# Nanobody mutations against an HTH domain protein from Lachnoanaerobaculum saburreum

Target sequence: MYDKEGNKEGNKEGNKDVSYSDLNETQKVILQAIKNNPNITKREIQEKIGKGKTAVDRGISNLKEKGYIEHIGSNRTGYWKILR

Starting nanobody, numbered sequentially along the chain: QVQLVESGGGLVQAGGSLRLSCTASGYTFSSYNMAWYRQAPGKERELVAAIDTDGDTDYADSVKGRFTISRDNTKNTVSLQMDSLKPEDTAVYYCNALLLLDPGGDGIDFWGQGTQVTVSS

In silico complex, binder last:
Amino acid sequence: MYDKEGNKEGNKEGNKDVSYSDLNETQKVILQAIKNNPNITKREIQEKIGKGKTAVDRGISNLKEKGYIEHIGSNRTGYWKILR
Amino acid sequence: QVQLVESGGGLVQAGGSLRLSCTASGYTFSSYNMAWYRQAPGKERELVAAIDTDGDTDYADSVKGRFTISRDNTKNTVSLQMDSLKPEDTAVYYCNALLLLDPGGDGIDFWGQGTQVTVSS
């Protein structure tokens, strides 16, 4: 937030229509879990959204391919960066 | 790098069953996450069922309890048993193979050419 206008509430809620038109429901919930915790692990995503490893692996691959997220760092010390 | 060939599609009456099969050529099939997608006329392609290298599965809500995905790494096949078929299951069904390249989600997809499934009412 650079200014004192009240745009911060819109940023926190996110606009489902703007960012999510090319995502299915599983991809949307995975993206939201990552936004809420950029250090979240795949296993934690599985637990949070109630989906198995298969759904999470495919959802993450799709989100990366579509340019929503990027993994920064190594497997051991990495985190997720939100790109849009 | 991977070639996928689907078979087993056809015409079936509502309430009937079909078994789709997808054979992968020549590579380390056991390293690929496998899936079936489908696309009906005028609709987007959607995930139907997926199975990872460890046998963990995922299903679309619309097919849970009716469809079963399985894999046989000795024959390089993934199969979709489709029971209690409905007219809305009518679509072209595609086999998909996903090779994950790193834990950060990079991967390479391979697609079959598709097999038609038509369910008459």
């Amino acid at each position: 937030m650079y200014d004192k206008e009240g745009n911060k509430e819109g940023n926190k809620e996110g606009n489902k229509d703007v960012s999510y038109s090319d995502l299915n429901e599983t991809q949307k919930v995975i993206l939201q879990a990552i936004k809420n915790n950029p250090n979240i692990t795949k296993r934690e995503i599985q637990e949070k959204i109630g989906k198995g490893k298969t759904a999470v692996d495919r959802g993450i691959s799709n989100l990366k391919e579509k340019g929503y997220i990027e993994h920064i760092g190594s497997n051991r010390t990495g985190y997720w960066k939100i790109l849009r | 790098q991977v070639q996928l060939v689907e078979s087993g599609g056809g015409l079936v009456q509502a309430g009937g069953s079909l078994r789709l099969s997808c054979t992968a050529s020549g590579y380390t099939f056991s390293s690929y996450n496998m899936a079936w997608y489908r696309q009906a006329p005028g609709k987007e392609r959607e995930l139907v069922a997926a199975i990872d290298t460890d046998g963990d599965t995922d299903y679309a809500d619309s097919v849970k309890g009716r469809f079963t995905i399985s894999r046989d790494n000795t024959k390089n096949t993934v199969s979709l048993q489709m029971d209690s078929l409905k007219p809305e299951d009518t679509a072209v069904y595609y086999c998909n193979a996903l090779l994950l390249l790193d834990p950060g989600g990079d991967g390479i997809d391979f697609w079959g050419q598709g097999t038609q499934v038509t369910v008459s009412s």

All structures and effects here come from computer prediction and may not match real binding.

## I51L/N96E/D106W

Q: How does the nanobody fare with I51L/N96E/D106W?

A: It ranks lower than its parent, the starting design, and cannot be placed reliably on the target. In the parent, Asn96 hydrogen-bonds to target Arg58, and Asp106 forms a salt bridge with target Lys64, which tryptophan cannot do.

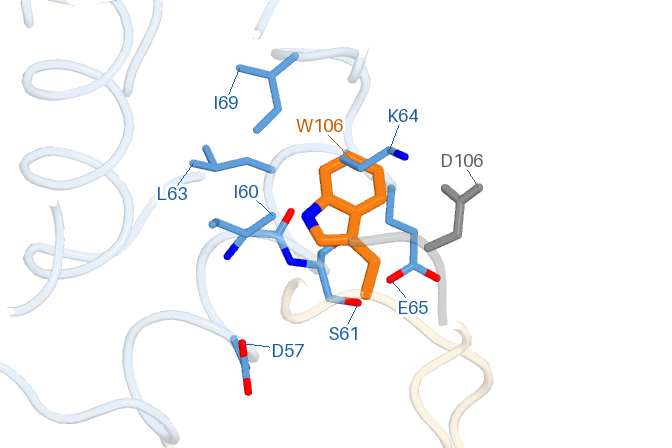
D106W, overlaid on the parent's pose near target Ser61 and Lys64, with the old side chain gray, the new orange and target residues blue. Only one of the repeated predictions is pictured each time, with dashes for its possible hydrogen bonds; the text follows the consensus of the predictions, so the two can differ.

## N33D/I51H/P103T

Q: What does N33D/I51H/P103T do?

A: The predicted effect is negative, and the binding mode is uncertain. The parent's Asn33 makes a backbone hydrogen bond to target Arg58, Ile51 grazes target Thr54, and Pro103 contacts target Lys42 and Asn75. No single mutation can be blamed.

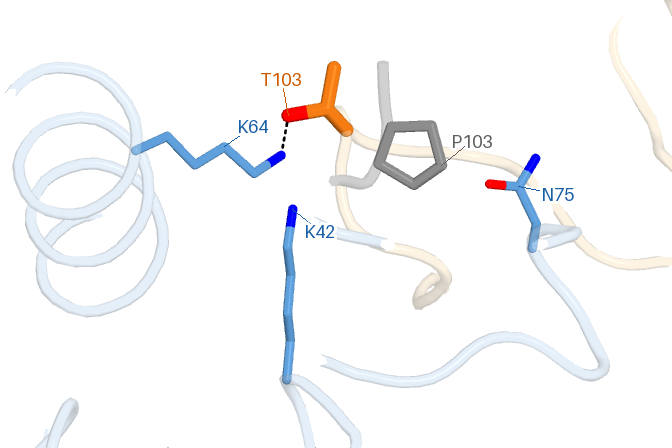
P103T near target Lys42, Lys64 and Asn75.

## N33D/L98F/D109N

Q: What if N33D comes with L98F/D109N?

A: This mutant ranks far higher and becomes the parent. Asp33 keeps the backbone bond to target Arg58 and adds a hydrogen bond to Thr54, despite lying near the target's like-charged Asp57. In CDR3, Leu98 rested only on target Arg58, whereas the broader phenylalanine ring also covers Asp57 and Ser61. Asn109 removes a negative charge that sat near target Glu65.

The nanobody also shifts: its framework Tyr37 gains a hydrogen bond to target Arg58, while its Asp52 and Asp56 lose bonds to target Thr54, and Asp52 its salt bridge with Lys53. Wider packing and relief of the Glu65 repulsion may both help.

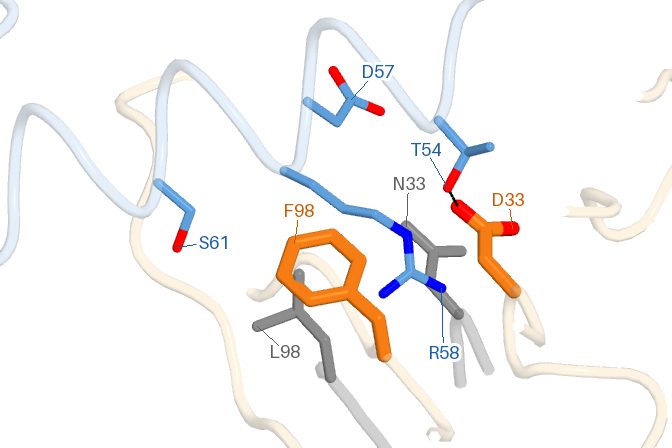
L98F and N33D with target Thr54, Asp57, Arg58 and Ser61.

## D58Y/D106K/G107S

Q: How does D58Y/D106K/G107S compare with the parent?

A: It is expected to be a much weaker binder, with no dependable placement. Tyrosine replaces binder Asp58, which hydrogen-bonds to the backbone of target Gly52. Lysine at 106 puts a positive charge where aspartate paired with target Lys64, probably turning attraction into repulsion.

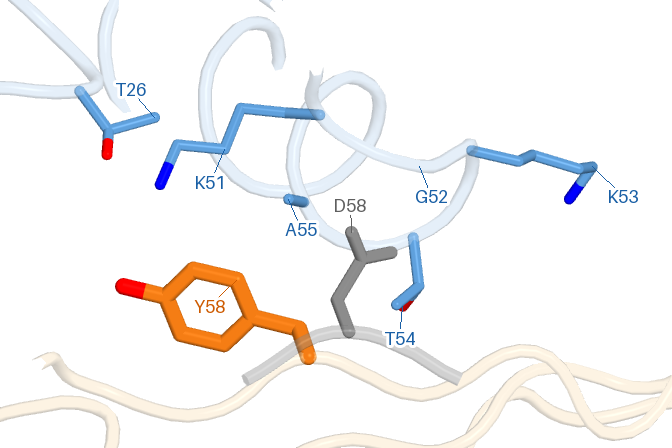
D58Y beside target Lys51, Gly52 and Ala55.

## Y59K/D102N/P103S

Q: What follows from Y59K/D102N/P103S?

A: The predicted effect is positive, and all three mutations carry forward. Pro103 lay against target Asn75; serine keeps that contact and adds a hydrogen bond, plausibly through its hydroxyl. Binder position 59 loses its backbone bond to target Lys51, and 102 its faint contact with target Lys64. Ser103 is thus the likeliest contributor, though it is not tested alone.

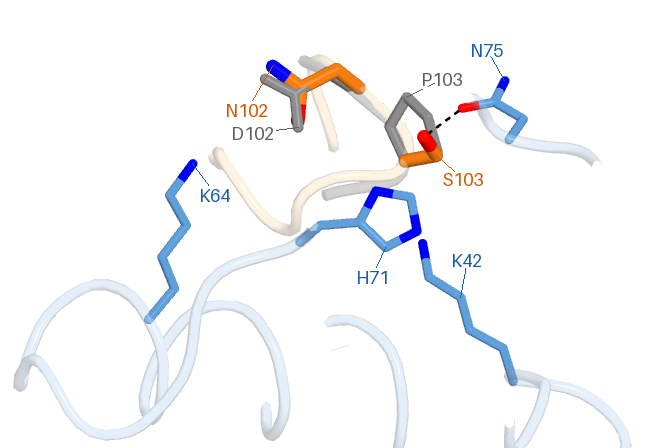
P103S and D102N near target Lys64, His71 and Asn75.

## D52M/G104Q/G107P

Q: Where does D52M/G104Q/G107P rank?

A: Far lower, and its position on the target is unresolved. The parent's Asp52 sits against target Thr54, while its two CDR3 glycines only brush the target. Glutamine and proline could restrict backbone shapes that the loop needs.

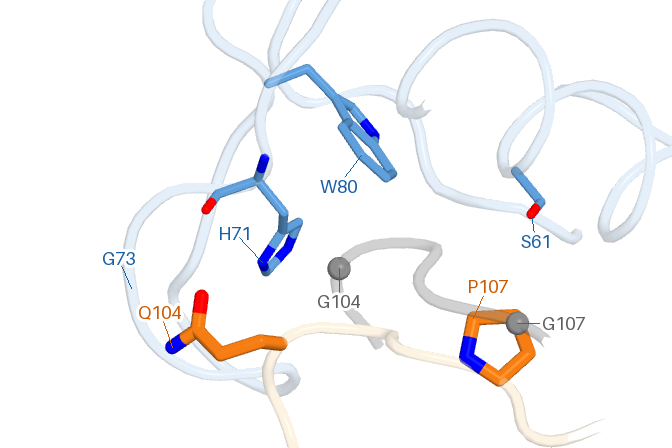
G104Q and G107P near target Ser61, His71 and Trp80.

## D52T/D58V/G105N

Q: And D52T/D58V/G105N?

A: A much weaker binder is expected, without a clear pose. Valine lacks a polar side chain to replace binder Asp58's bond to the target's Gly52 backbone. The parent's Gly105 bonds through its own backbone to target Ser61, a close approach that a side chain might hinder.

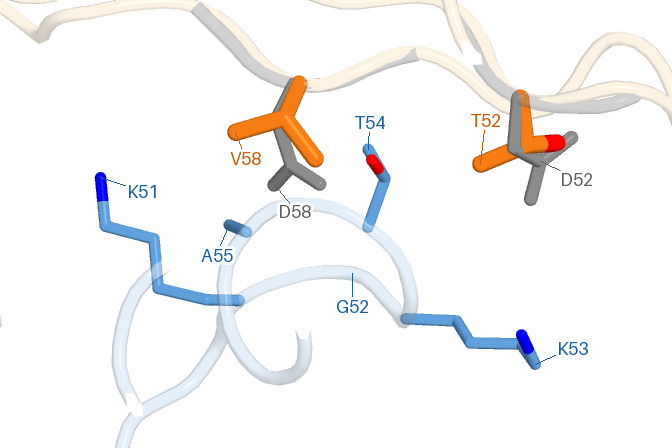
D58V and D52T, overlaid on the parent's pose near target Gly52, Thr54 and Ala55.

## D33F/F98M/D106Y

Q: What is the effect of D33F/F98M/D106Y?

A: The predicted effect is strongly negative, and no trustworthy complex emerges. The mutations remove the binder's polar partner for target Thr54, its ring over Arg58 and its counter-charge for Lys64. Any of these could matter.

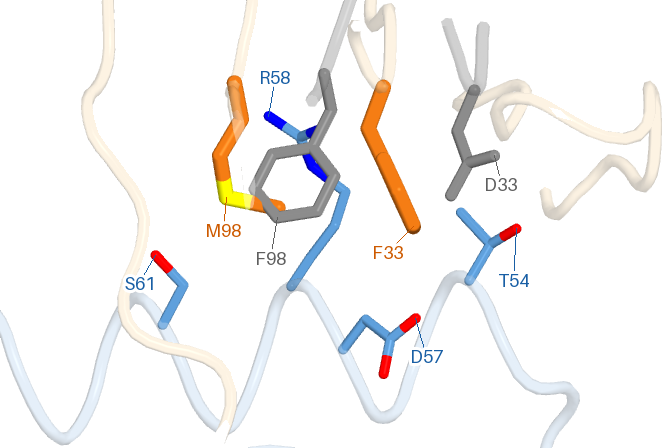
D33F and F98M with target Thr54, Asp57, Arg58 and Ser61.

## A35W/N96E/S103R

Q: How does A35W/N96E/S103R fare?

A: It ranks far lower, and its placement is unreliable. The binder's small Ala35 lies at the edge of target Arg58, so tryptophan may crowd that spot. The hydrogen-bond partners of target Arg58 and Asn75, binder Asn96 and Ser103, also give way to longer, charged residues.

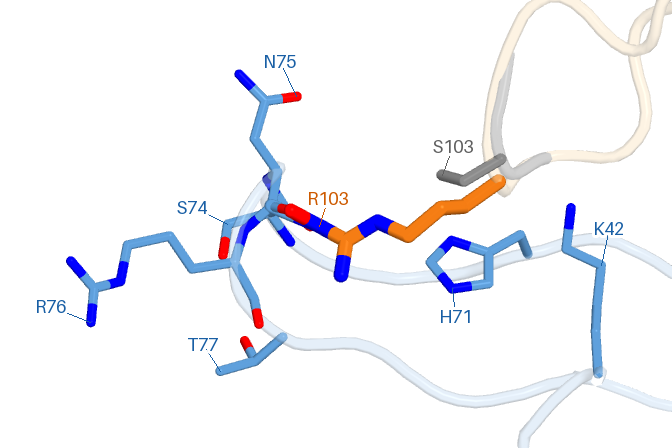
S103R near target Lys42, His71 and Asn75.

## D33E/D58E/S103H

Q: What happens with D33E/D58E/S103H?

A: The mutant is expected to be a much weaker binder. Its Glu33 forms salt bridges with target Lys53 and Arg58 but drops the Thr54 hydrogen bond. Its Glu58 bonds to the backbone of target Gly52 and Ala55. His103 touches target Lys42, His71 and Asn75 without serine's hydrogen bond.

Binder Asp52 and Leu100 also lose their packing on target Thr54 and Asp57, respectively. The contacts do not fully explain so large a drop, but new salt bridges do not guarantee a gain.

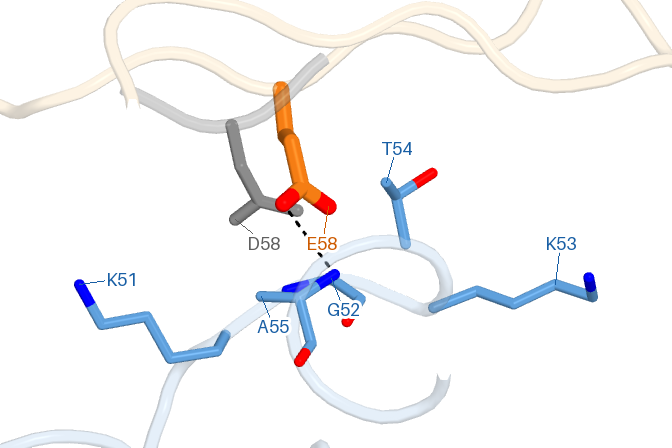
D58E beside target Gly52, Thr54 and Ala55.

## M34S/F98Y/L100A

Q: How does M34S/F98Y/L100A compare?

A: It ranks far lower. Tyr98 still covers target Arg58 and Ser61 but leaves Asp57, which the short Ala100 hardly reaches. Binder position 34 remains a marginal contact. The pose moves, and binder Asp33 loses its bonds to target Thr54 and Arg58. Reduced packing around target Asp57 may let the nanobody slip.

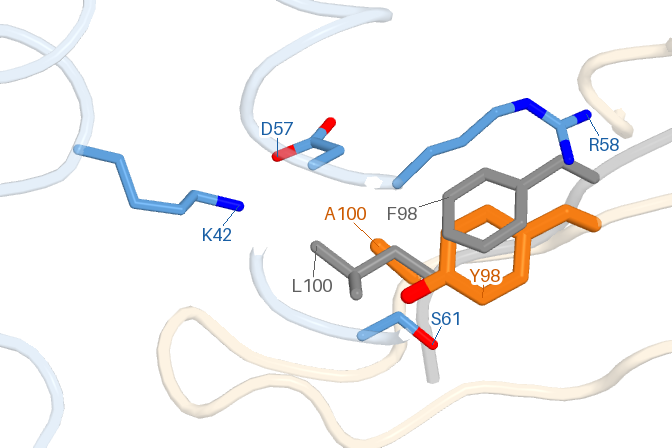
F98Y and L100A with target Asp57, Arg58 and Ser61.

## F98Y/L100M/D106N

Q: What if F98Y is joined by L100M/D106N?

A: The predicted effect is strongly negative, leaving the pose in doubt. Both binder side chains that rest on target Asp57 change, and asparagine at 106 keeps aspartate's shape but lacks the charge for a salt bridge with target Lys64.

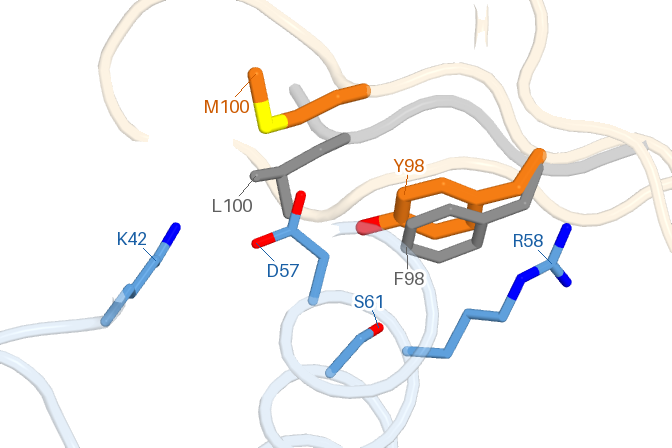
F98Y and L100M, overlaid on the parent's pose near target Asp57, Arg58 and Ser61.

## D33E/G105N/G107A

Q: Where does D33E/G105N/G107A stand?

A: It ranks far lower, with no settled binding mode. Glutamate may be too long to preserve binder Asp33's bond to target Thr54, and both CDR3 glycines near target Ser61 acquire side chains that could distort the loop.

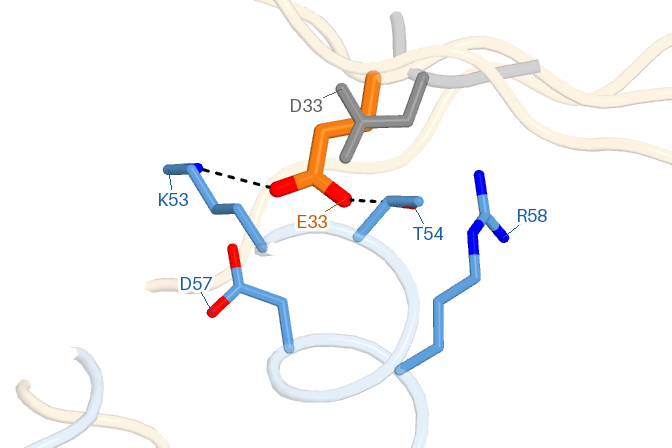
D33E among target Lys53, Thr54, Asp57 and Arg58.

## D58T/F98Q/G105H

Q: What does D58T/F98Q/G105H bring?

A: A much weaker binder is expected, and its docking is uncertain. Threonine may not reach the target's Gly52 backbone as aspartate does, glutamine lacks phenylalanine's flat nonpolar face, and histidine adds bulk beside target Ser61.

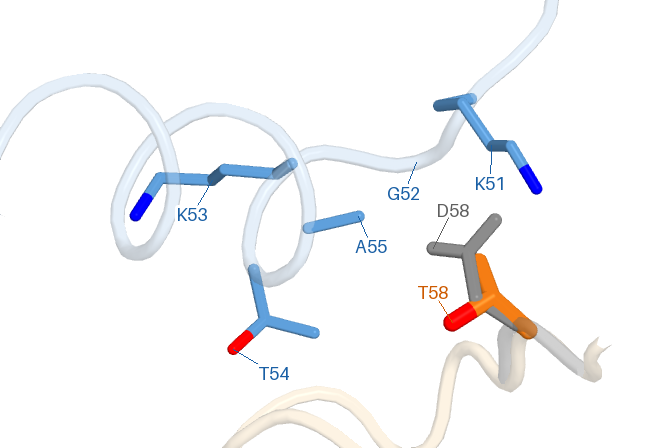
D58T, overlaid on the parent's pose near target Gly52 and Ala55.

## A35V/F98H/G105E

Q: How about A35V/F98H/G105E?

A: The predicted effect is strongly negative, with no convincing fit. Histidine keeps a ring at binder position 98, but a smaller, more polar one that may cover target Asp57, Arg58 and Ser61 less well. The other two mutations enlarge small residues close to the same helix.

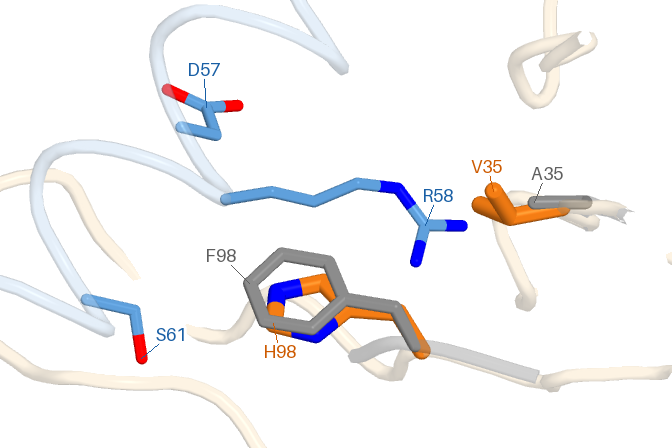
F98H and A35V, overlaid on the parent's pose near target Asp57, Arg58 and Ser61.

## M34Q/N96D/D106S

Q: What comes of M34Q/N96D/D106S?

A: This mutant ranks far lower and cannot be positioned with confidence. Aspartate at binder 96 could in principle pair with target Arg58, but serine at 106 forfeits the salt bridge to target Lys64. Binder Met34 usually points into the nanobody's core, where glutamine may fit poorly.

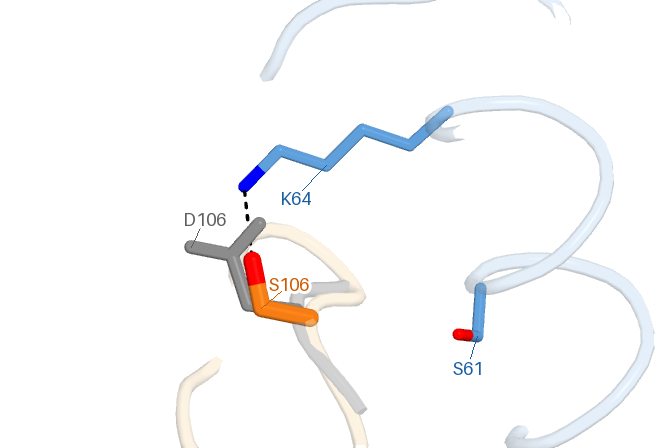
D106S near target Ser61 and Lys64.

## A35E/D58Q/F98E

Q: How does A35E/D58Q/F98E perform?

A: It is expected to be a much weaker binder, with an unclear pose. Two new glutamates could attract target Arg58, but Glu98 replaces the packing ring and may repel target Asp57. Glutamine also lengthens and neutralizes the binder's contact with target Gly52.

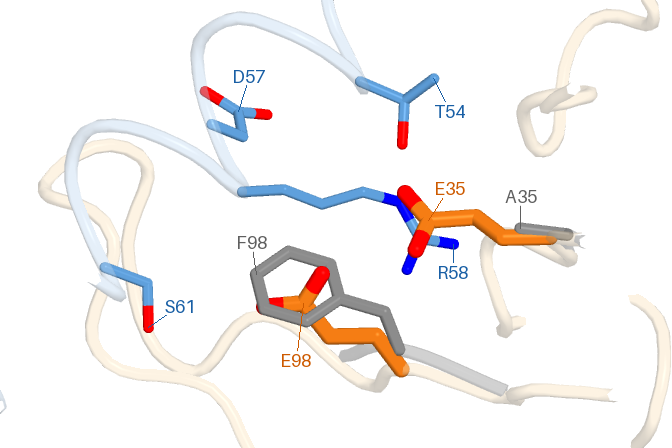
F98E and A35E, overlaid on the parent's pose near target Asp57, Arg58 and Ser61.

## What the predictions favor

The best design carries N33D/Y59K/L98F/D102N/P103S/D109N. It ranks far higher than the start, and its modelled interface is moderately confident.

Final sequence: QVQLVESGGGLVQAGGSLRLSCTASGYTFSSYDMAWYRQAPGKERELVAAIDTDGDTDKADSVKGRFTISRDNTKNTVSLQMDSLKPEDTAVYYCNAFLLLNSGGDGINFWGQGTQVTVSS

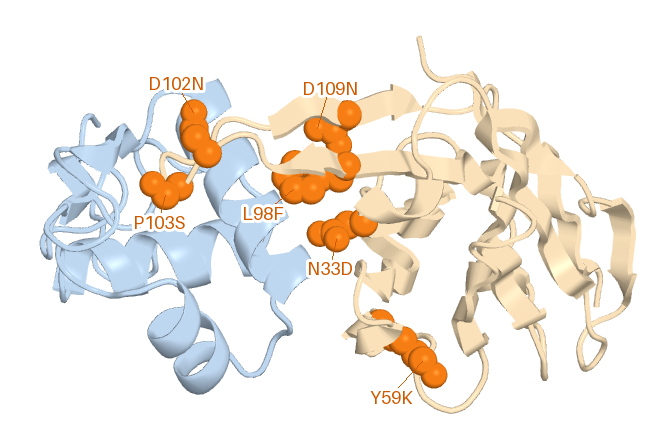
The final complex, with the target pale blue, the binder pale orange and side chains that differ from the start as orange spheres.

The predictions favor covering the target's helix from Thr54 to Lys64. At its center, binder Phe98 lies across target Asp57, Arg58 and Ser61, with Leu100 adding nonpolar packing on Asp57. Binder Tyr37 and Asn96 supply neutral hydrogen-bond partners for target Arg58.

Short polar side chains suit the surroundings: binder Asp33 and Asp52 at target Thr54, binder Asp58 at the target's Gly52 backbone, and binder Ser103 at target Asn75. Binder Asp106 provides the negative charge for target Lys64, and Gly105 lets the loop backbone reach target Ser61.

The predictions argue against replacing Phe98, neutralizing or reversing Asp106, enlarging Ala35 or the CDR3 glycines, and adding acids at 35, 96 or 98 simply because target Arg58 is near. Since every mutant combines several changes, these preferences for individual positions remain inferences.